The target was a UTRA domain-containing protein from Streptomyces, possibly a single domain of it, with the sequence: MRALTQDIAIEDNAPYYLLEVTRQPGQKDEITEDVMSGAAVREAIVLELAVGTGEIEQNDPSEVVVRWTHRGQTTRSCTYSKVC

The starting design was a helical minibinder of 93 residues: SSEENYVLYLARKFLEVQVKRLAKALKNASPEAVEIEQDEALATLDNLIAIIEDPKAKKRAKKIRSKYADQIENAKSYEELKKILKKVVKELQ

Predicted starting complex, target first:
């Protein structure tokens, strides 16, 4: 499984900010925000990649982005940013 | 068996998150929005089936997918889809 073998650049003990944007066709995008521990972020990313259909778009120490597409269009993104 | 239980946990958790998104989204989602969520739910079940190595557990997951596939594909609203996915979550427990 990609997520179980992939090196995800999340620091488990650091706090992260989640910005989730979900496309609502014909309607305003839905936005969800949260603060999560790095460990919680890692578990969420494993879920998104291994079972869900998310794909890593960015995998940097300061920011990891998971993106979903449907028929070539982005339908949801989750941006996990390390809180400085 | 422990890895299988973890995979089933992940599938349940993902669908529960989807159910929560559907509960909070606008009541009268467009047909395209419903289709996106239908396709995501079916893909989650397909990914679960693909990940499971134990033949008995894989067969159970295939039965659950088959039992609910038509209902998921025919849901006309987020509310209908939410109700169906709650049943799927229960069967994965």
């Amino acid at each position: 499984m990609r997520a179980l073998t992939q090196d995800i650049a999340i620091e488990d003990n650091a706090p992260y900010y989640l910005l989730e944007v979900t496309r609502q066709p014909g309607q305003k995008d839905e936005i969800t925000e949260d603060v999560m521990s790095g460990a919680a972020v890692r578990e969420a990313i494993v879920l998104e990649l291994a079972v869900g259909t998310g794909e890593i778009e960015q995998n940097d120490p300061s920011e990891v982005v998971v993106r979903w597409t449907h028929r070539g269009q982005t339908t949801r993104s989750c941006t996990y940013s390390k809180v400085c | 068996s422990s890895e299988e239980n973890y995979v089933l946990y992940l599938a349940r958790k993902f669908l529960e998150v989807q159910v929560k998104r559907l509960a909070k989204a606008l009541k009268n989602a467009s047909p395209e929005a419903v289709e996106i969520e239908q396709d995501e739910a079916l893909a989650t079940l397909d990914n679960l089936i693909a990940i499971i190595e134990d033949p008995k557990a894989k067969k159970r997951a295939k039965k659950i997918r088959s039992k609910y596939a038509d209902q998921i594909e025919n849901a006309k609203s987020y509310e209908e889809l939410k109700k169906i996915l709650k049943k799927v979550v229960k069967e994965l427990q």

The site had two neighboring parts. Target L47, V51, G52 and T53 formed a largely nonpolar patch that met the binder's first two helices. Target P25, H70, R71 and T75 offered a more mixed surface to the beginning of helix 2. All structures and binding effects described here were computed rather than measured, so however plausible, they remained predictions.

The first trial made the replacement E40L, and the complex was predicted to form less readily. The binder's glutamate had hydrogen-bonded to target T53 and rested against it. With leucine, no reliable binding arrangement emerged, so the starting design remained the incumbent, the best design so far.

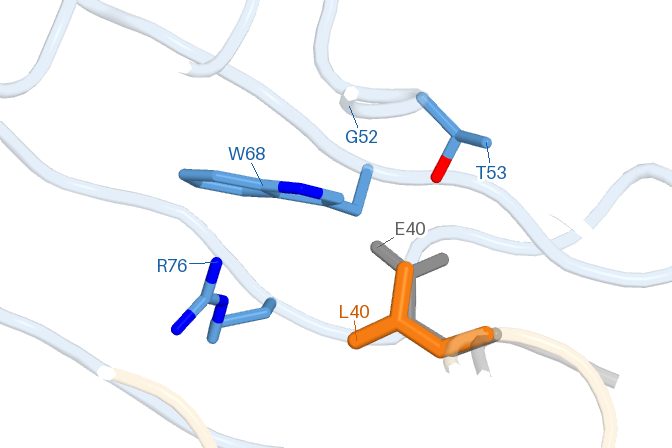
E40L near target G52, T53 and R76, with the old side chain gray, the new one orange and target residues blue. Each close-up shows one of several predicted models, with close polar atoms joined by dashes; a bond that most other predictions lack is treated as absent in the text.

Incorporating A11M, S30Y, E35D and Y78D was expected to reduce affinity sharply. Binder S30 had hydrogen-bonded to the backbone of target P25, and binder E35 had formed a salt bridge with target R71. A bulky tyrosine and a shorter acid might have disturbed both, but the variant's placement was too uncertain to tell.

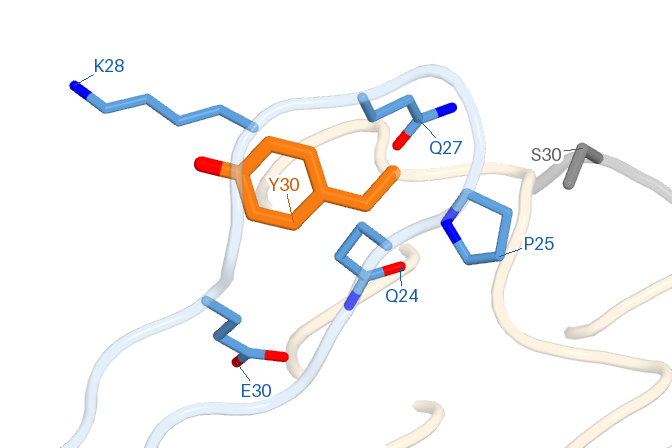
S30Y, overlaid on the earlier design's pose, near target Q24, P25 and Q27.

Taken alone, T44V was predicted to bind more tightly, and it became the incumbent. Both side chains lay against target V51, so the contacts did not explain the gain. Valine resembles threonine with a methyl in place of the hydroxyl, which plausibly suited this nonpolar neighbor.

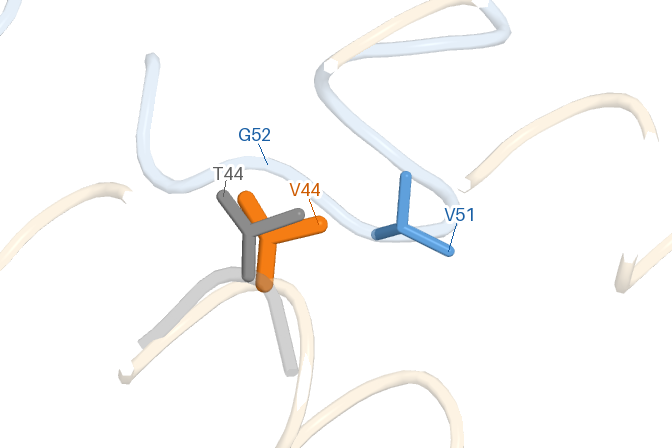
T44V beside target V51 and G52.

With A57V, the complex was predicted to form about as readily, and the incumbent stayed. Neither side chain at this helix 3 position made lasting contact with the target.

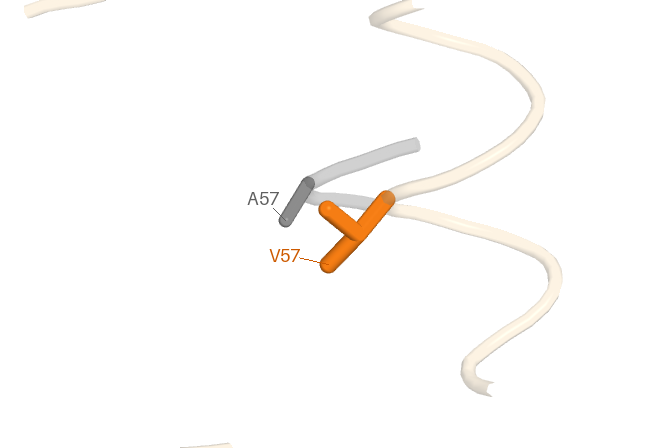
A57V, with no target residue close enough to draw.

Combining Y6M with E40L was expected to lower affinity greatly. Binder position 6 lost its faint contacts with target L4 and V46. Leucine still leaned on target T53 but could not hydrogen-bond to it, and binder E35 slipped off target H70. Both variants carrying L40 had thus fared poorly, although Y6M may have contributed here.

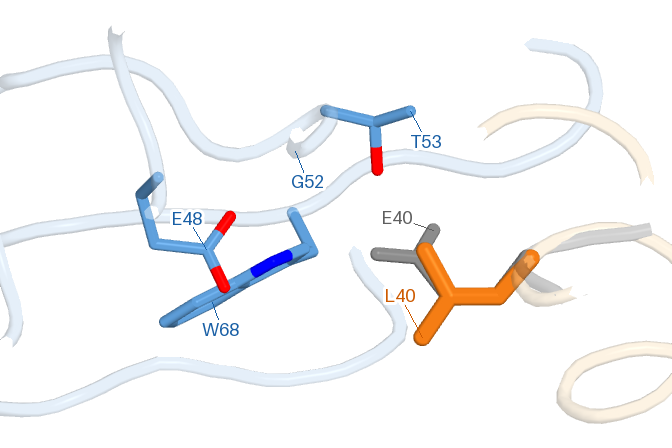
E40L among target E48, G52, T53 and W68.

The variant with E3L and E40R was predicted to bind less tightly. Arginine turned a possible repulsion from target E48 into a salt bridge, but it left target T53 and brought positive charge near target R76. Binder position 3 only brushed the target before and after. A new salt bridge was evidently no guarantee of improvement.

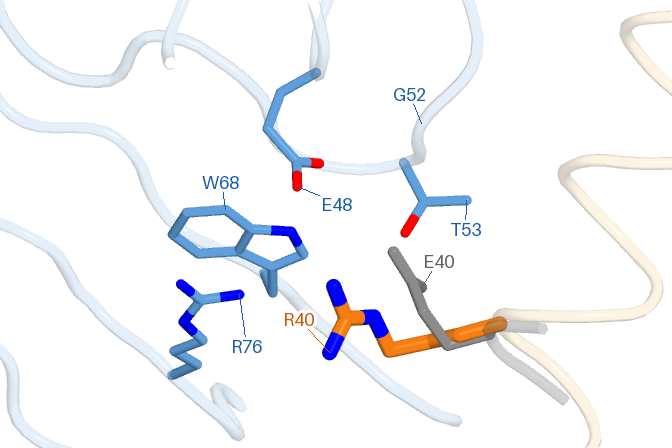
E40R among target E48, T53 and R76.

With R21I and N47F, the complex was predicted to form far less readily, and no dependable pose appeared. Binder R21 had lain against target R76 despite their like charges. Binder N47 had hydrogen-bonded to the backbone of target V51 and G52, which a phenylalanine side chain cannot do.

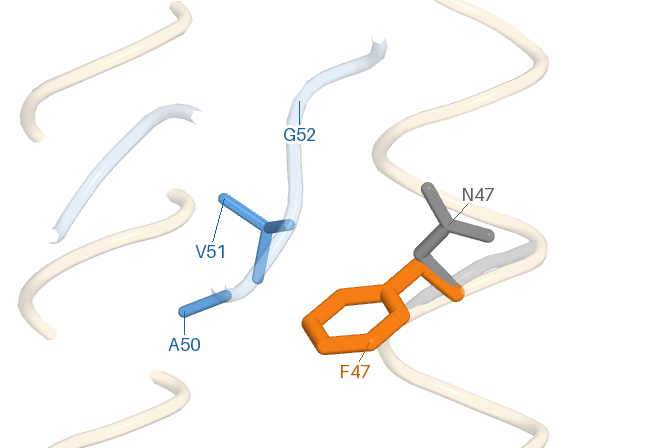
N47F, overlaid on the earlier design's pose, beside target A50, V51 and G52.

Incorporating E3Q, Y9E, N47I and E53D was expected to cut affinity steeply, and the binder could not be placed with confidence. The amide at binder position 47 was gone again. Y9E also put an acid where tyrosine had hydrogen-bonded to acidic target E43, while E53D shortened the partner of target R2. Any of these could have mattered.

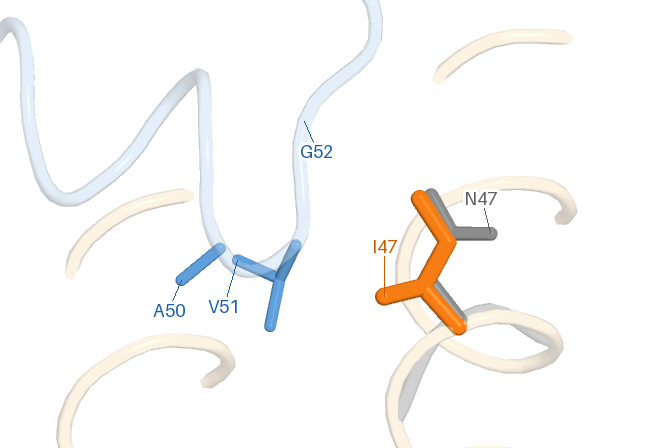
N47I, overlaid on the earlier design's pose, beside target A50, V51 and G52.

The variant with F14V and L26D was predicted to bind far more tightly and became the incumbent. Binder F14 had touched target L47, E48, V51 and G52, whereas valine kept only L47 and G52. Binder L10 now reached target V51, while binder V44 lost that contact. In the binder's loop, aspartate lay lightly against target Q27 and E30. A smaller side chain may have let helix 1 settle better, or a polar one may have suited the loop, but the two effects were not separated.

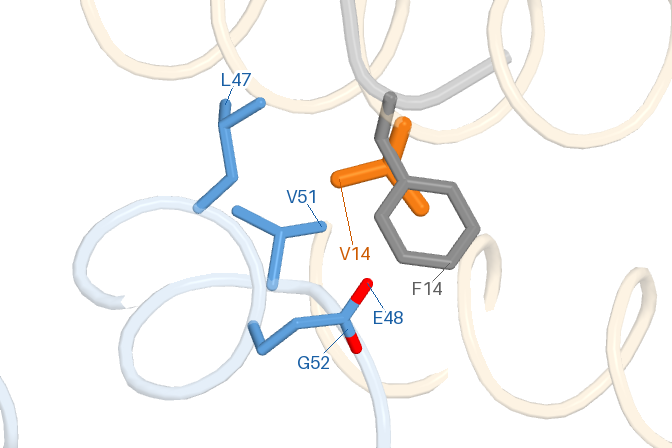
F14V against target L47, E48, V51 and G52.

With I51D, the complex was predicted to form about as readily, so the incumbent stood. Binder I51 had packed against target V51, while aspartate merely grazed target M1, R2, A50 and V51. Close nonpolar packing seemed dispensable there.

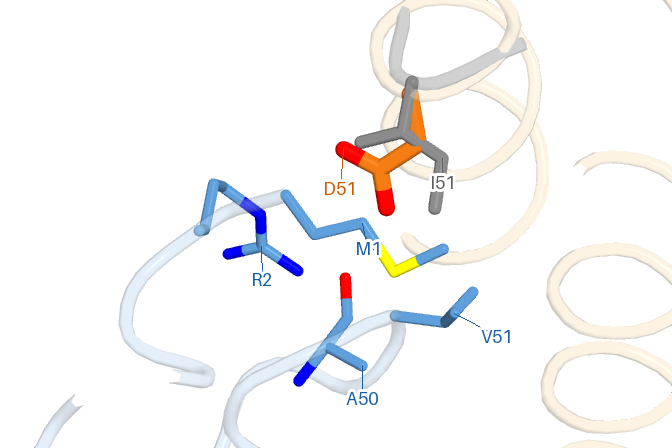
I51D near target M1, R2, A50 and V51.

Introducing R21E, E35W, I36Y and N47F was expected to reduce affinity severely, and it yielded no trustworthy pose. These replacements removed the side chains that bonded to target R71 and to the backbone of target V51 and G52. They also put a large ring where binder I36 had nestled among target P25, H70 and T75. The blame could not be divided.

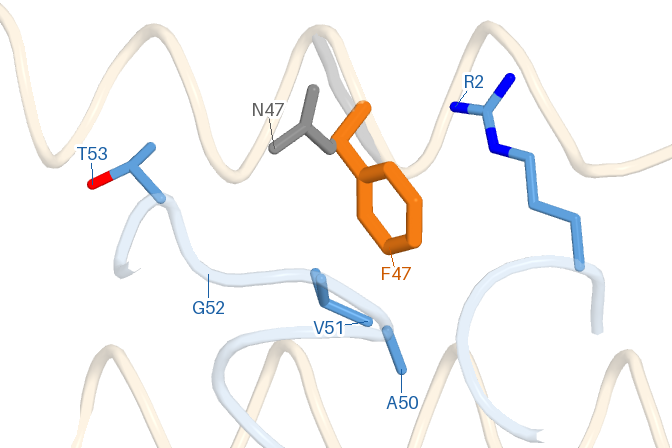
N47F, overlaid on the earlier design's pose, near target V51, G52 and T53.

Together, V7L, I51L, Y78F and K82A were predicted to tighten binding, and all four were carried forward. Binder positions 7 and 51 loosened their contacts, position 78 lost its hydrogen bond to target Q24, and position 82 stayed clear of the target. Binder S30 gained packing against target G26, but the contacts offered little explanation overall.

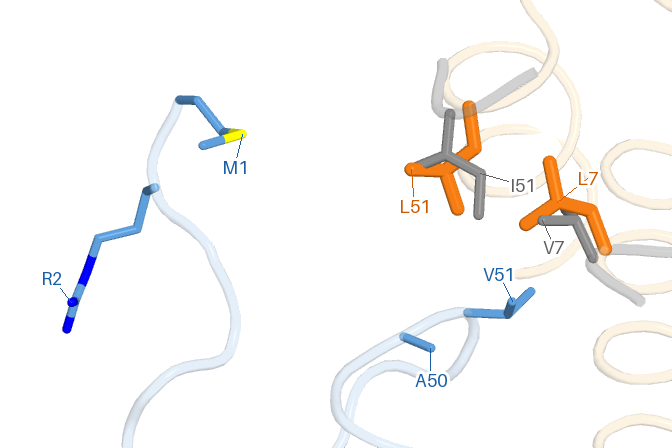
I51L and V7L near target M1, R2, A50 and V51.

With E40G, the complex was predicted to form about as readily, and the incumbent was kept. Glycine gave up the hydrogen bond to target T53 but also removed an acid near target E48, perhaps an even trade. The earlier trouble with leucine therefore probably reflected more than a missing bond, possibly a poor fit among polar neighbors.

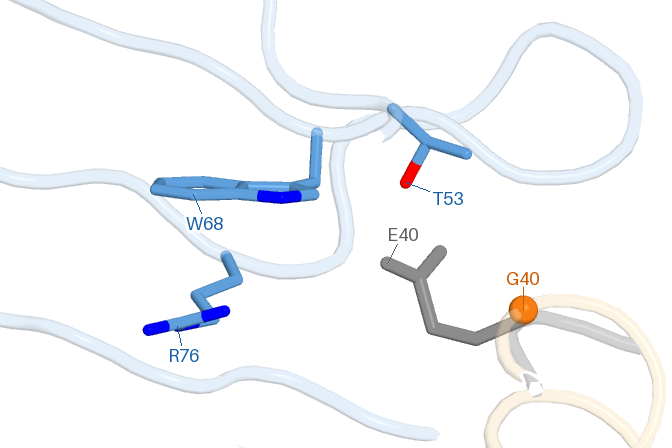
E40G near target T53, W68 and R76.

Incorporating A11Y and N28Y was expected to weaken affinity greatly. Binder Y11 packed against target V51, which alanine had only skimmed, and binder Y28 made a backbone hydrogen bond to target Q27. However, binder I36 lost target P25 and T75, and binder D39 stopped packing against target H70. The added bulk may have levered helix 2 out of place.

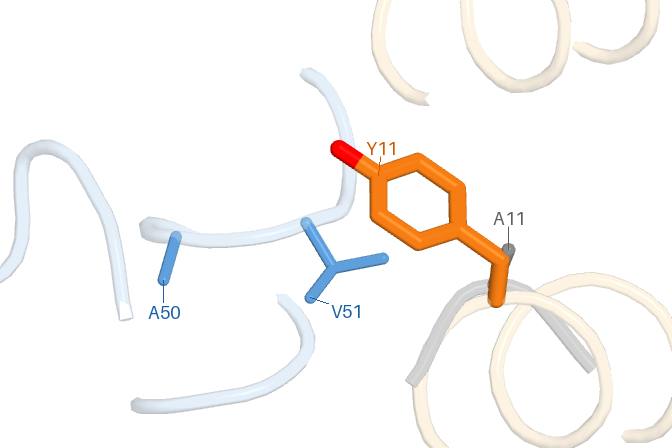
A11Y beside target A50 and V51.

The variant with A25G, A33P, E35L and E40A was predicted to bind less tightly. Binder P33 touched target P25 in place of Q27, binder L35 could not form the salt bridge to target R71, and binder A40 hardly reached target T53. Binder D26 and S30 also lost hydrogen bonds to target E30 and P25, suggesting that the nearby glycine or proline had reshaped the loop.

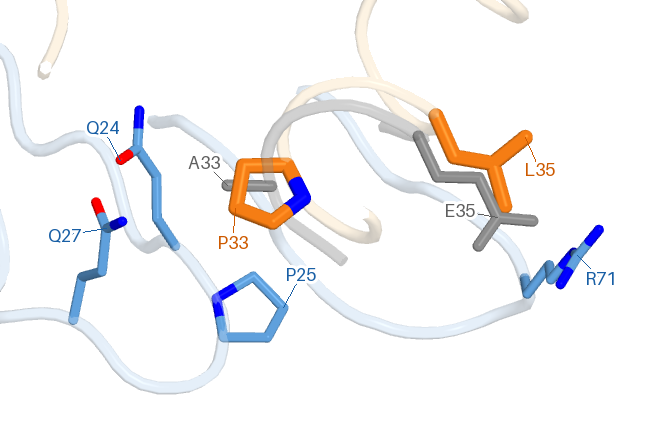
A33P and E35L near target Q24, P25, Q27 and R71.

With A11V, the complex was predicted to form about as readily, leaving the incumbent in place. Binder V11 and V14 both gained packing against target V51, but binder N47 lost it, and V14 left target G52. Modest growth here seemed mainly to redistribute contacts.

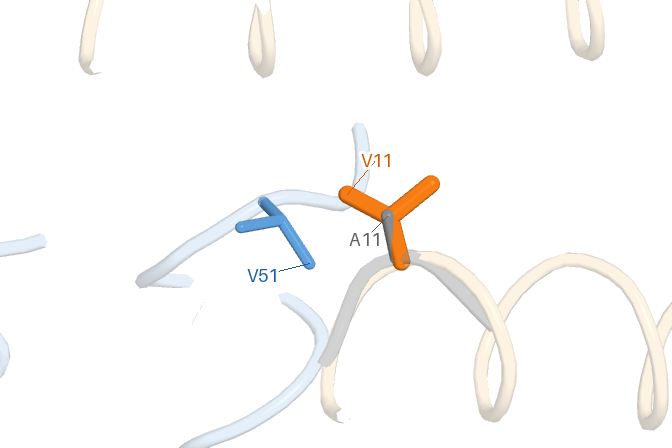
A11V beside target V51.

Incorporating R21Y and N28S was expected to reduce affinity. Tyrosine left target R76 for target T22 and E30, while binder position 28 kept only a glancing contact with target Q27. Removing the like-charge pair brought no net benefit, perhaps because arginine's packing had been useful.

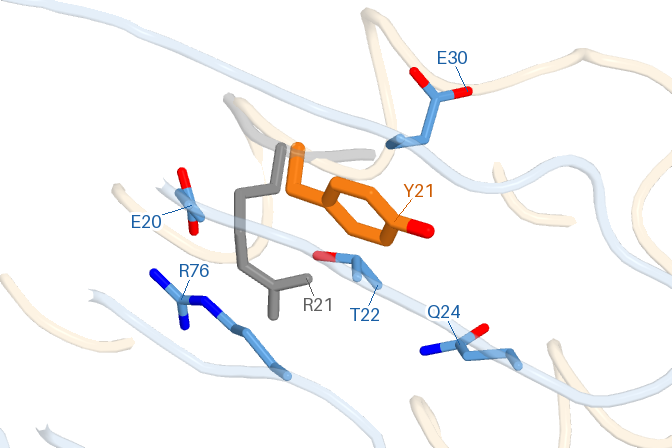
R21Y among target T22, E30 and R76.

The variant with R21Y, E37S, D39Q and L48M was predicted to bind far less tightly. Binder Y21 gained a hydrogen bond to target Q24, but S37 lost one there and Q39 lost the bond to target H70. Binder M48, like leucine, scarcely met target V51. Binder I36 also came away from target Q24 and T75, consistent with a loosened helix 2.

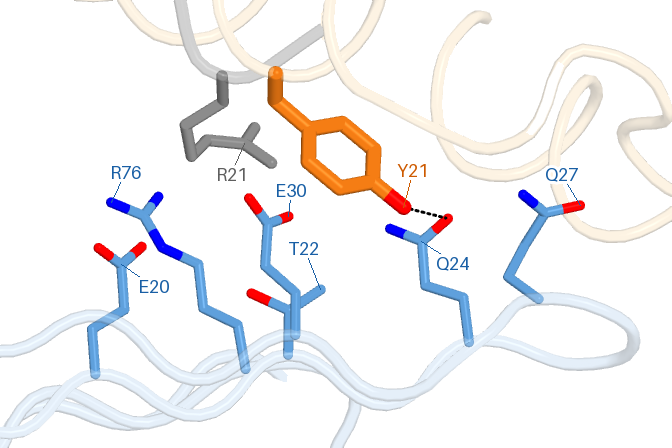
R21Y among target T22, Q24 and R76.

The best design overall carried V7L, F14V, L26D, T44V, I51L, Y78F and K82A. It had a confidently modelled interface and was predicted to bind far better than the start: SSEENYLLYLARKVLEVQVKRLAKADKNASPEAVEIEQDEALAVLDNLIALIEDPKAKKRAKKIRSKYADQIENAKSFEELAKILKKVVKELQ

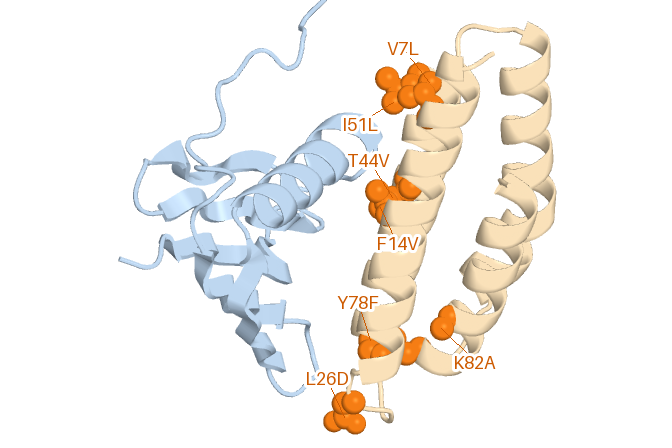
The final complex, with the target pale blue, the binder pale orange and side chains differing from the start as orange spheres.

The predictions favored moderate nonpolar side chains around target L47, V51 and G52, namely binder L10, V14 and V44, though only V44 was tested alone. Beside them, binder N47 supplied an amide for the target backbone, and every variant lacking it fared much worse, always with other replacements present.

On the other half of the site, the favored design fitted binder I36 among target Q24, P25, H70 and T75. Around it, binder E35, E37 and D39 offered acids to target R71, Q24 and H70, respectively, while loop residues D26 and S30 added hydrogen bonds. Binder R21 was best kept despite neighboring target R76. Binder position 40 tolerated glycine, position 51 aspartate, and positions 11 and 57 valine. The predictions argued against leucine at 40 and, less certainly because the replacements came in groups, against arginine there, large side chains at 11, and changes that cost helix 2 its polar contacts.